Client: The target is a bacterial DUF5678 domain-containing protein: MSPHELIERAEETYRGVYQGALKDELERTAWGKFLIINVDTGEHLLADTRAEALRQFRARFPYAPSYVLRVGVLPVVA

The starting antibody Fv, numbered sequentially along each chain, is: VH: QVQLVQSGAEVKKPGASVKVSCKVSGYDADDYDIHWVRQAPGKGLEWMGGFNPFQGEIIYAQKFQGRVTMTEDTSTDTAYMELSSLRSEDTAVYYCATAPINVIKGGWLGPWGQGTLVTVSS VL: QSVVTQPPSVSAAPGQKVTISCSGSSSNKGIYGVSWYQQLPGTAPKLLIYDVSKRPSGIPDRFSGSKSGTSATLGITGLQTGDEADYYCGTLDDNSWELVFGGGTKLTVL

Structure prediction before any mutation:
């Protein structure tokens, strides 16, 4: 799978997971925490730090690509 | 706002190593990744490496694989790029630049540090 | 070697419009997430356009971006002498995770 194909799949998985009631619940209860999503399956984890999210993710999904975001925090492009 | 302040210019002999620092302020370290880009005098931009969020690791450009190491000290919000076995063609301005962690569609870089001139001469 | 190609130079008079192309090689299926950078003489590069057509805050709307097929275009309208700079496109290589820059385009405002 090429990088562009993986990125497009990650977008699709992210939109499928981080939407609707889950998005609303996470933004209410876990604002500022890190959500890490298995790009292959849509399974996801929460952690207080990015490093912890990656560590837990690798333990559970040693070969899957990940997508990480910070709940409720918009990316800064300046 | 976001600022990247790099260490000062360096003069090195062939075979030596150089370690350039990049201190970031105005960002939480968990919200960005640092990439390194160099520019030889009169030449274009050349990406050296940076953290790849999809792979969860630092990716080095193949040209520099084995000679470059990129590290971070989160206690001081400082990133480091070390280039070993220097040659005259490594004479360049070395830049650090930020990439937000939520960037899905491929890398873009900004803000940038002011640049660090490394001169390699015998 | 760069997998994207830019013209080495372009020029136009103040007040005019100019475009700068960024063309992918045949090995890329398309320009993906193209970004554009302005480098004024003696300064660090500055992000002008990201994700093909989006402007960071502080970048005036006379800078625009678009793409068609394997080619992306930076447009600059209302040219000013202060726009005289080198311009680089950047994209993610489809065969590796490497960020690739074009060779740069020198804009001269005459």
């Amino acid at each position: 799978m090429s990088p562009h194909e993986l990125i497009e799949r990650a977008e699709e998985t992210y939109r499928g997971v981080y939407q609707g009631a889950l998005k609303d619940e996470l933004e209410r209860t876990a604002w500022g925490k890190f959500l890490i999503i298995n790009v292959d399956t849509g399974e996801h984890l929460l952690a207080d730090t990015r490093a912890e999210a990656l560590r837990q993710f690798r333990a559970r999904f040693p070969y899957a690509p990940s997508y990480v975001l910070r709940v409720g925090v918009l990316p800064v492009v300046a | 706002q976001v600022q990247l302040v790099q260490s000062g210019a360096e003069v090195k002999k062939p075979g030596a190593s150089v370690k350039v620092s990049c201190k970031v302020s105005g960002y939480d370290a968990d919200d960005y990744d640092i990439h390194w880009v160099r520019q030889a005098p009169g030449k274009g931009l050349e990406w050296m490496g940076g953290f790849n969020p999809f792979q969860g690791e630092i990716i080095y450009a193949q040209k520099f694989q084995g000679r470059v190491t990129m590290t971070e000290d989160t206690s001081t919000d400082t990133a480091y790029m070390e280039l070993s076995s220097l040659r005259s063609e490594d004479t360049a301005v070395y830049y650090c630049a930020t990439a937000p962690i939520n960037v899905i569609k491929g890398g873009w870089l900004g803000p940038w540090g002011q640049g660090t001139l490394v001169t390699v001469s015998s | 070697q760069s997998v994207v190609t830019q013209p080495p130079s372009v020029s136009a008079a103040p007040g005019q419009k100019v475009t700068i192309s960024c063309s992918g090689s045949s090995s890329n299926k398309g320009i993906y997430g193209v970004s554009w950078y302005q480098q004024l003489p003696g300064t660090a590069p500055k992000l002008l356009i990201y994700d093909v057509s989006k402007r960071p805050s502080g970048i005036p709307d006379r800078f625009s971006g678009s793409k068609s097929g394997t080619s992306a275009t930076l447009g600059i309208t209302g040219l000013q002498t202060g726009d005289e700079a080198d311009y680089y496109c950047g994209t993610l290589d489809d065969n590796s995770w490497e960020l690739v820059f074009g060779g740069g385009t020198k804009l001269t405002v005459l």

Consultant: Every structure and binding outcome here is a computed prediction, not a measurement.

Client: What happens with heavy F54L and K105R plus light Y32F and S96Y?

Consultant: This variant ranks higher and becomes the current lead. Heavy Leu54 trades the target's Ala10 for Leu6, keeping Ile7 and a backbone hydrogen bond with Ser66. Heavy Arg105 adds a salt bridge to target Glu11, a plausible source of the gain, though it isn't tested alone. The light substitutions change no contacts of their own, while light Trp97 loses its packing.

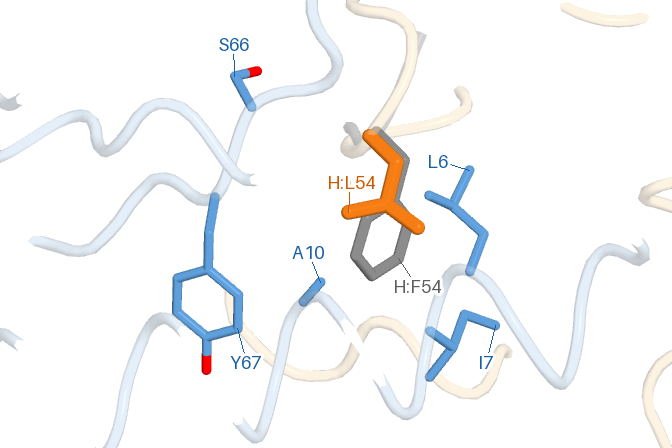
Heavy F54L near target Leu6, Ile7, Ala10 and Ser66, with the old side chain gray, the new one orange and target residues blue. These views use one predicted model apiece and draw its polar contacts as dashes; only those that persist from model to model count as bonds in the text.

Client: And heavy D30E, Y32I and I104V with light D94E?

Consultant: Predicted binding is reduced. Light Asp94 hydrogen-bonds to target Ser2 and His4, whereas the longer glutamate only grazes them, suggesting that reach matters as well as charge. Heavy Glu30 loses packing on target Arg50; heavy Ile32 and Val104 keep their predecessors' partners.

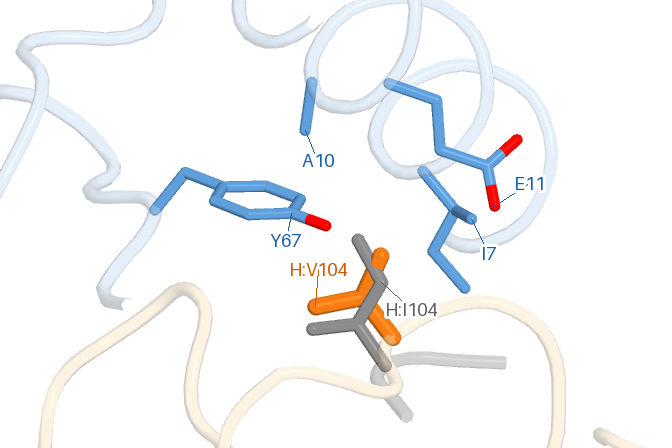
Heavy I104V beside target Ile7, Glu11 and Tyr67.

Client: What about heavy L54I and G56L?

Consultant: The pair is predicted to strengthen binding and is carried forward. In CDR-H2, Gly56 offers only a backbone hydrogen bond to target Arg58. Leucine keeps it and packs against target Leu54, Phe57, Arg58 and Ser66, probably covering a partly hydrophobic patch that glycine leaves open. Heavy Ile54 adds target Pro65, and light Trp97 regains its packing.

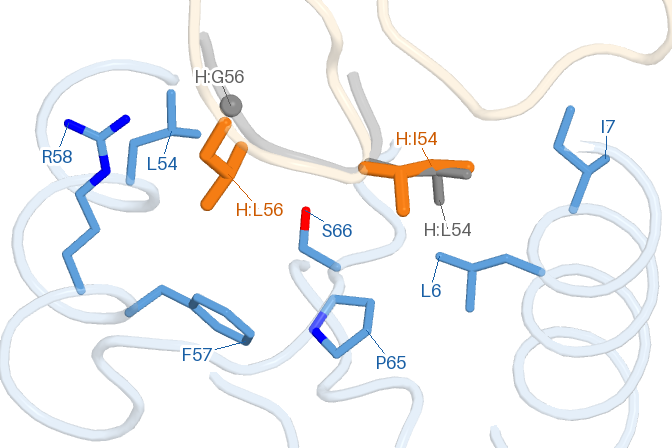
Heavy L54I and G56L among target Leu6, Ile7, Leu54, Phe57, Arg58 and Pro65.

Client: Heavy I54Y with light Y50R?

Consultant: Predicted binding is essentially unchanged, so the current lead stays. Heavy Tyr54 gives up target Pro65 but reaches Ala10 and Tyr67. Light Arg50, in the framework, loses tyrosine's packing on target Val77. A gain and a loss may cancel, or both may be minor.

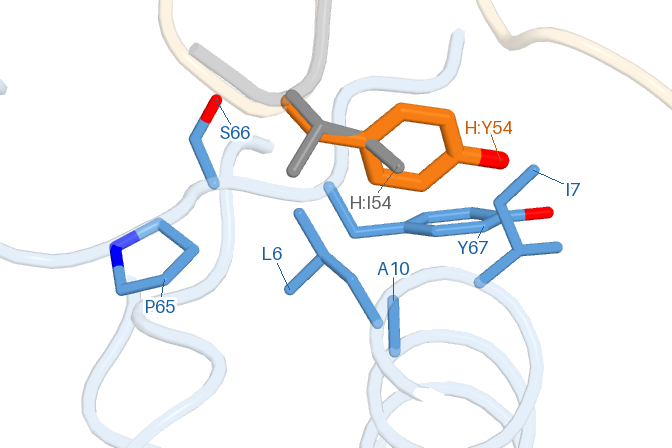
Heavy I54Y near target Leu6, Ile7, Ala10, Pro65 and Tyr67.

Client: How do heavy D33Y, P53Q and V103L fare with light N28I?

Consultant: They rank far lower. Heavy Asp33 forms a salt bridge with target Arg50; tyrosine packs there but cannot balance the charge, making it a likely culprit. Heavy Leu103 also shifts from target Ile7 to Pro75. Heavy Gln53 keeps the backbone bond to target Ser66, and light position 28 has no lasting contact either way.

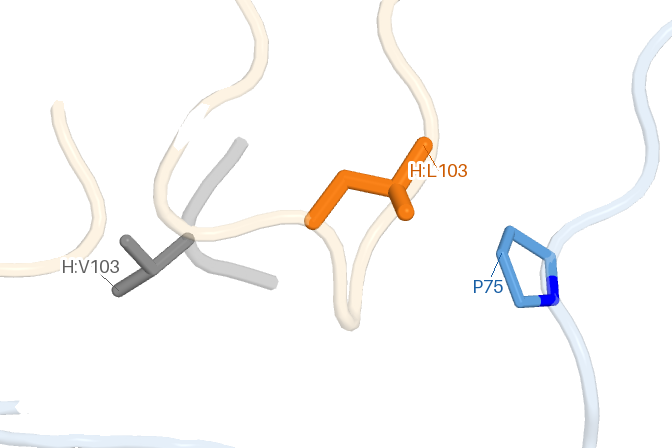
Heavy V103L by target Pro75, with the old binder laid onto the new pose.

Client: And heavy D28G, D31L and V103S with light K29I?

Consultant: This variant ranks about level with the current lead. Heavy positions 28 and 31 lose their salt bridges to target Arg70, but heavy Asp30 forms one instead, and Leu31 packs on target Phe34, Arg70 and Pro75, which may compensate. Heavy Ser103 lets go of target Ile7; light position 29 stays clear of the target.

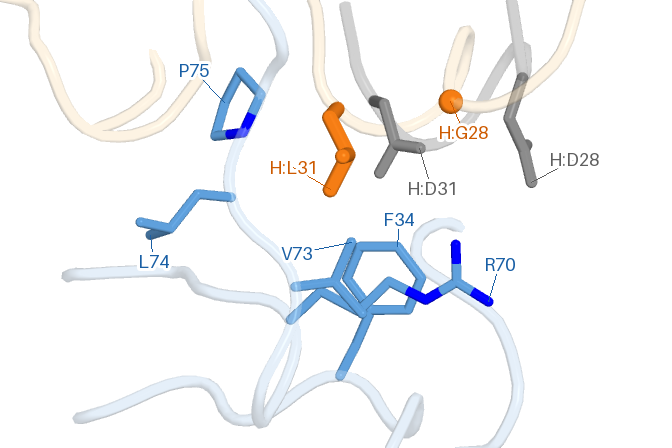
Heavy D31L and D28G near target Phe34, Arg70 and Pro75.

Client: What do heavy P53D and W108P do with light P56A?

Consultant: Predicted binding is improved, making this the current lead. Heavy Asp53 keeps the backbone bond to target Ser66 and joins heavy Asp33 in pairing with target Arg50, whose guanidinium can engage several carboxylates. That may drive the gain, though heavy Tyr32 also picks up target Pro75 and Val76. Heavy Pro108 drops tryptophan's contact with target Val77, and light position 56 moves from Val77 to Ala78.

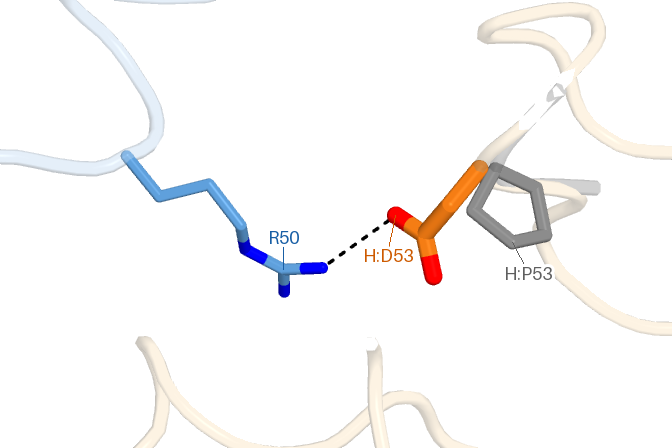
Heavy P53D beside target Arg50.

Client: Heavy D33W and L56D with light S57F?

Consultant: The combination is computed to be strongly unfavorable, and no reliable bound arrangement emerges, so new contacts can't be read. It removes heavy Asp33's salt-bridging group and puts a charge where heavy Leu56 meets target Leu54 and Phe57. It also enlarges light Ser57, which lies against target Val77 and Ala78. Any of these could contribute.

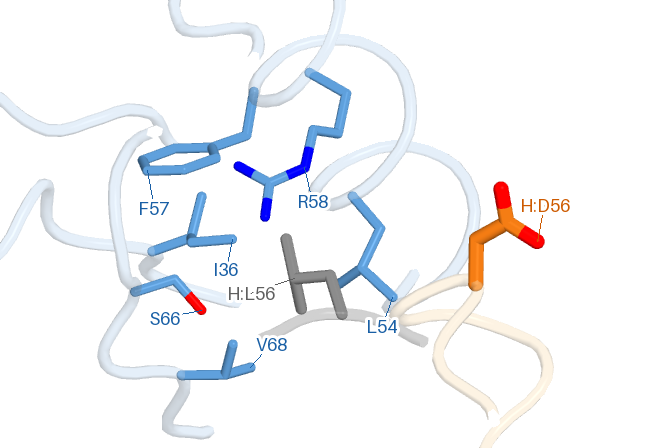
Heavy L56D near target Leu54, Phe57 and Arg58, with the variant laid onto the earlier design's pose.

Client: What about heavy L56N and R105T with light L92R?

Consultant: These are predicted to weaken binding greatly. Heavy Asn56 hydrogen-bonds to target Ser66 and Arg58 but keeps packing only on Leu54. Heavy Thr105 loses arginine's salt bridges to target Glu8 and Glu11, and light Arg92 leaves target His4 for Ile7. With several sites disturbed, blame can't be assigned to one.

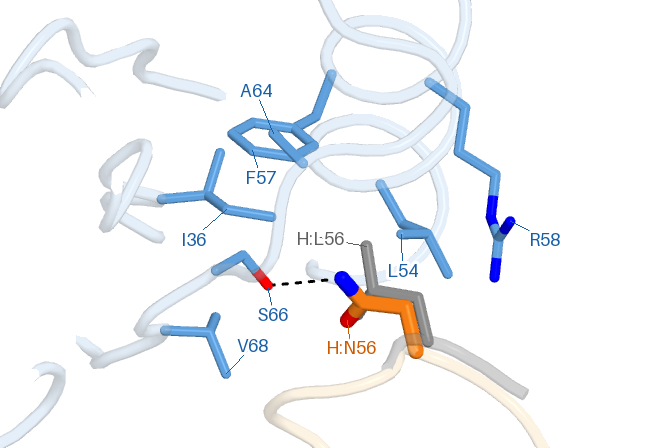
Heavy L56N among target Leu54, Phe57, Arg58 and Ser66.

Client: And heavy A29R and I101F with light F32L?

Consultant: The variant ranks lower. Heavy Arg29 puts positive charge near target Arg50, where repulsion is likely, and light Leu32 loses target Glu8. In CDR-H3, Phe101 adds target Leu69 to isoleucine's Phe34, Arg50 and Val68, but heavy Tyr32 and Pro100 come off target Pro75.

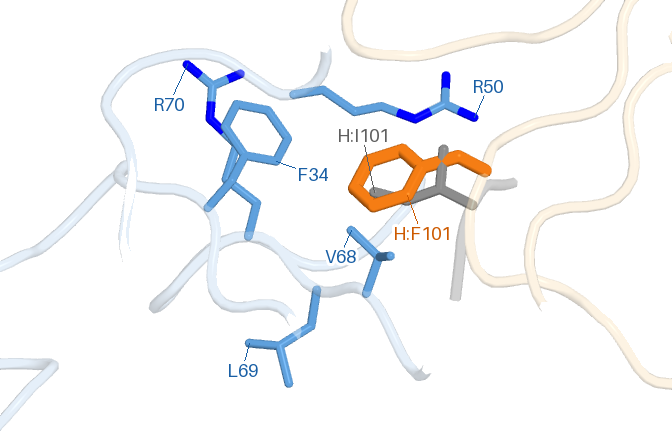
Heavy I101F against target Phe34, Arg50, Val68 and Leu69.

Client: Heavy D30P, I101L and N102G with light D94L?

Consultant: This set is computed to be unfavorable. Light Leu94 still packs on target His4 but cannot make aspartate's side-chain hydrogen bonds. Heavy Pro30 and Leu101 both stop packing on target Arg50, and heavy Gly102 leaves target Pro75. New backbone hydrogen bonds apparently don't make up for the losses.

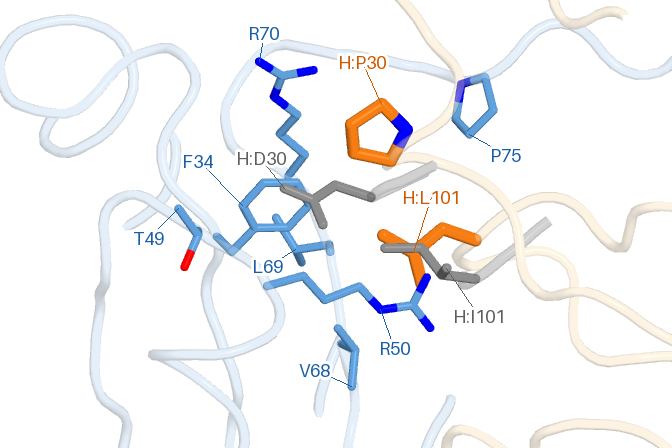
Heavy I101L and D30P near target Phe34, Arg50, Val68 and Leu69.

Client: How about heavy I54W and V103Y with light Y96W?

Consultant: Predicted binding is reduced. Heavy Trp54 retains target Ile7 but loses Leu6 and Pro65, and heavy Tyr103 loses valine's hold on target Ile7 and Tyr67. These rings may fit poorly, although tyrosine at 54 appears tolerated. Light Trp96, like tyrosine, merely brushes target Pro3.

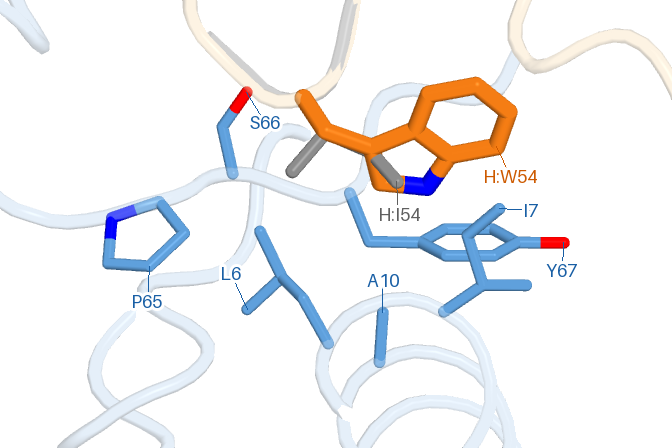
Heavy I54W near target Leu6, Ile7 and Pro65.

Client: And heavy D31F, I54V, V103A and R105K?

Consultant: Together they rank lower. The smaller heavy Val54 and Ala103 both lose target Ile7, suggesting too little reach. Heavy Lys105 touches Ile7 and keeps the bridge to target Glu11, but not Glu8. Heavy Phe31 exchanges its salt bridge with target Arg70 for packing there and along Val73 to Pro75.

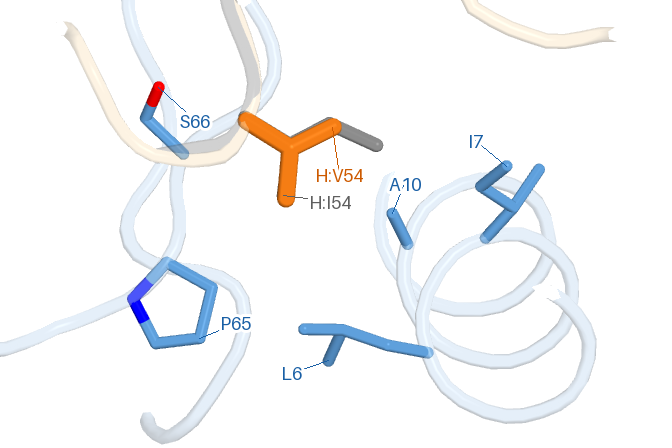
Heavy I54V near target Leu6, Ile7 and Pro65.

Client: What about heavy L56V and N102L?

Consultant: Predicted binding is about unchanged. Heavy Val56 loses target Phe57 and Ser66 but still covers Leu54 and Arg58, so a smaller hydrophobic side chain may suffice. Heavy Leu102 packs on target Pro75, as asparagine does.

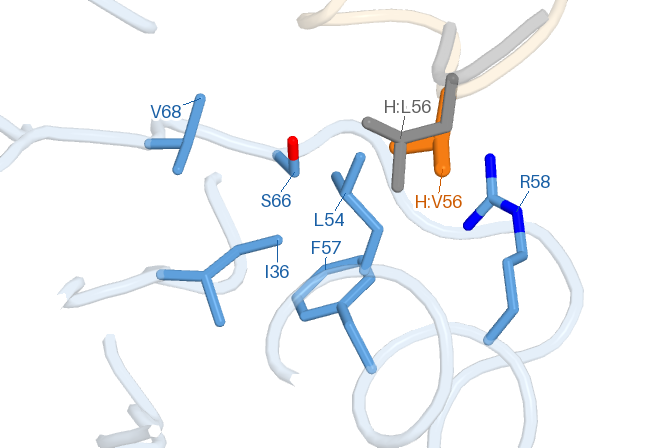
Heavy L56V by target Leu54, Phe57 and Arg58.

Client: Heavy D31L and Q55L with light D93G?

Consultant: The variant ranks about the same, and the current lead stands. Heavy Leu31 again trades a salt bridge for packing on target Phe34, Arg70 and Pro75. Heavy position 55 bonds to target Arg58 through its backbone, which leucine preserves. Light Gly93 gains a backbone bond to target His4, while light Asp94 loses its bond to Ser2.

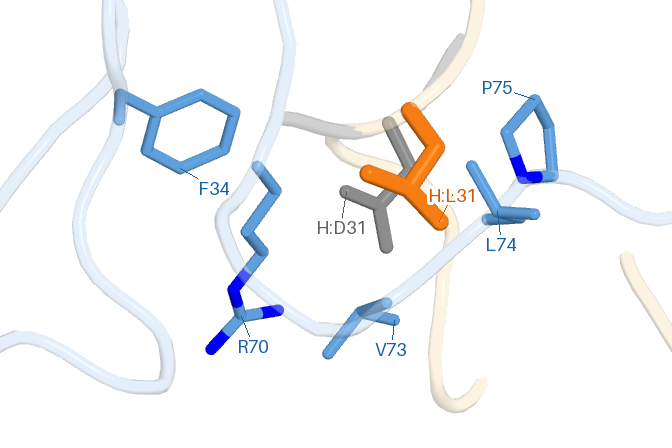
Heavy D31L near target Phe34, Arg70 and Pro75.

Client: Which design comes out best overall?

Consultant: The one carrying heavy P53D, F54I, G56L, K105R and W108P with light Y32F, P56A and S96Y. It ranks far higher than the start, with a confidently predicted interface.

Its sequence is: VH: QVQLVQSGAEVKKPGASVKVSCKVSGYDADDYDIHWVRQAPGKGLEWMGGFNDIQLEIIYAQKFQGRVTMTEDTSTDTAYMELSSLRSEDTAVYYCATAPINVIRGGPLGPWGQGTLVTVSS VL: QSVVTQPPSVSAAPGQKVTISCSGSSSNKGIFGVSWYQQLPGTAPKLLIYDVSKRASGIPDRFSGSKSGTSATLGITGLQTGDEADYYCGTLDDNYWELVFGGGTKLTVL

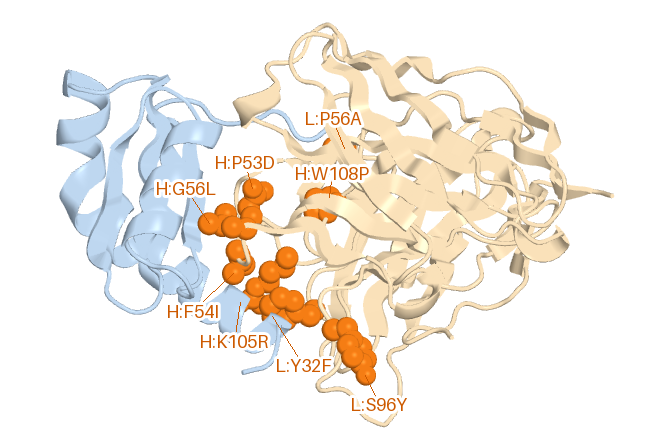
The final complex, with the target pale blue, the binder pale orange and side chains that differ from the start as orange spheres.

Client: So what does this target want from a binder?

Consultant: The substitutions come in groups, so each preference is an inference. The predictions favor aspartates at heavy 33 and 53 for target Arg50, and arginine at heavy 105 for target Glu8 and Glu11. They favor hydrophobic packing from isoleucine at heavy 54 against target Leu6, Ile7 and Pro65, leucine or valine at heavy 56 against target Leu54, and isoleucine at heavy 101 against target Phe34 and Val68. Light Asp94 suits target Ser2 and His4. Heavy 31 and 55 appear to accept leucine.

They disfavor variants with aromatics at heavy 33, positive charge beside target Arg50, polar side chains at heavy 56, tryptophan or valine at heavy 54, or glutamate or leucine at light 94.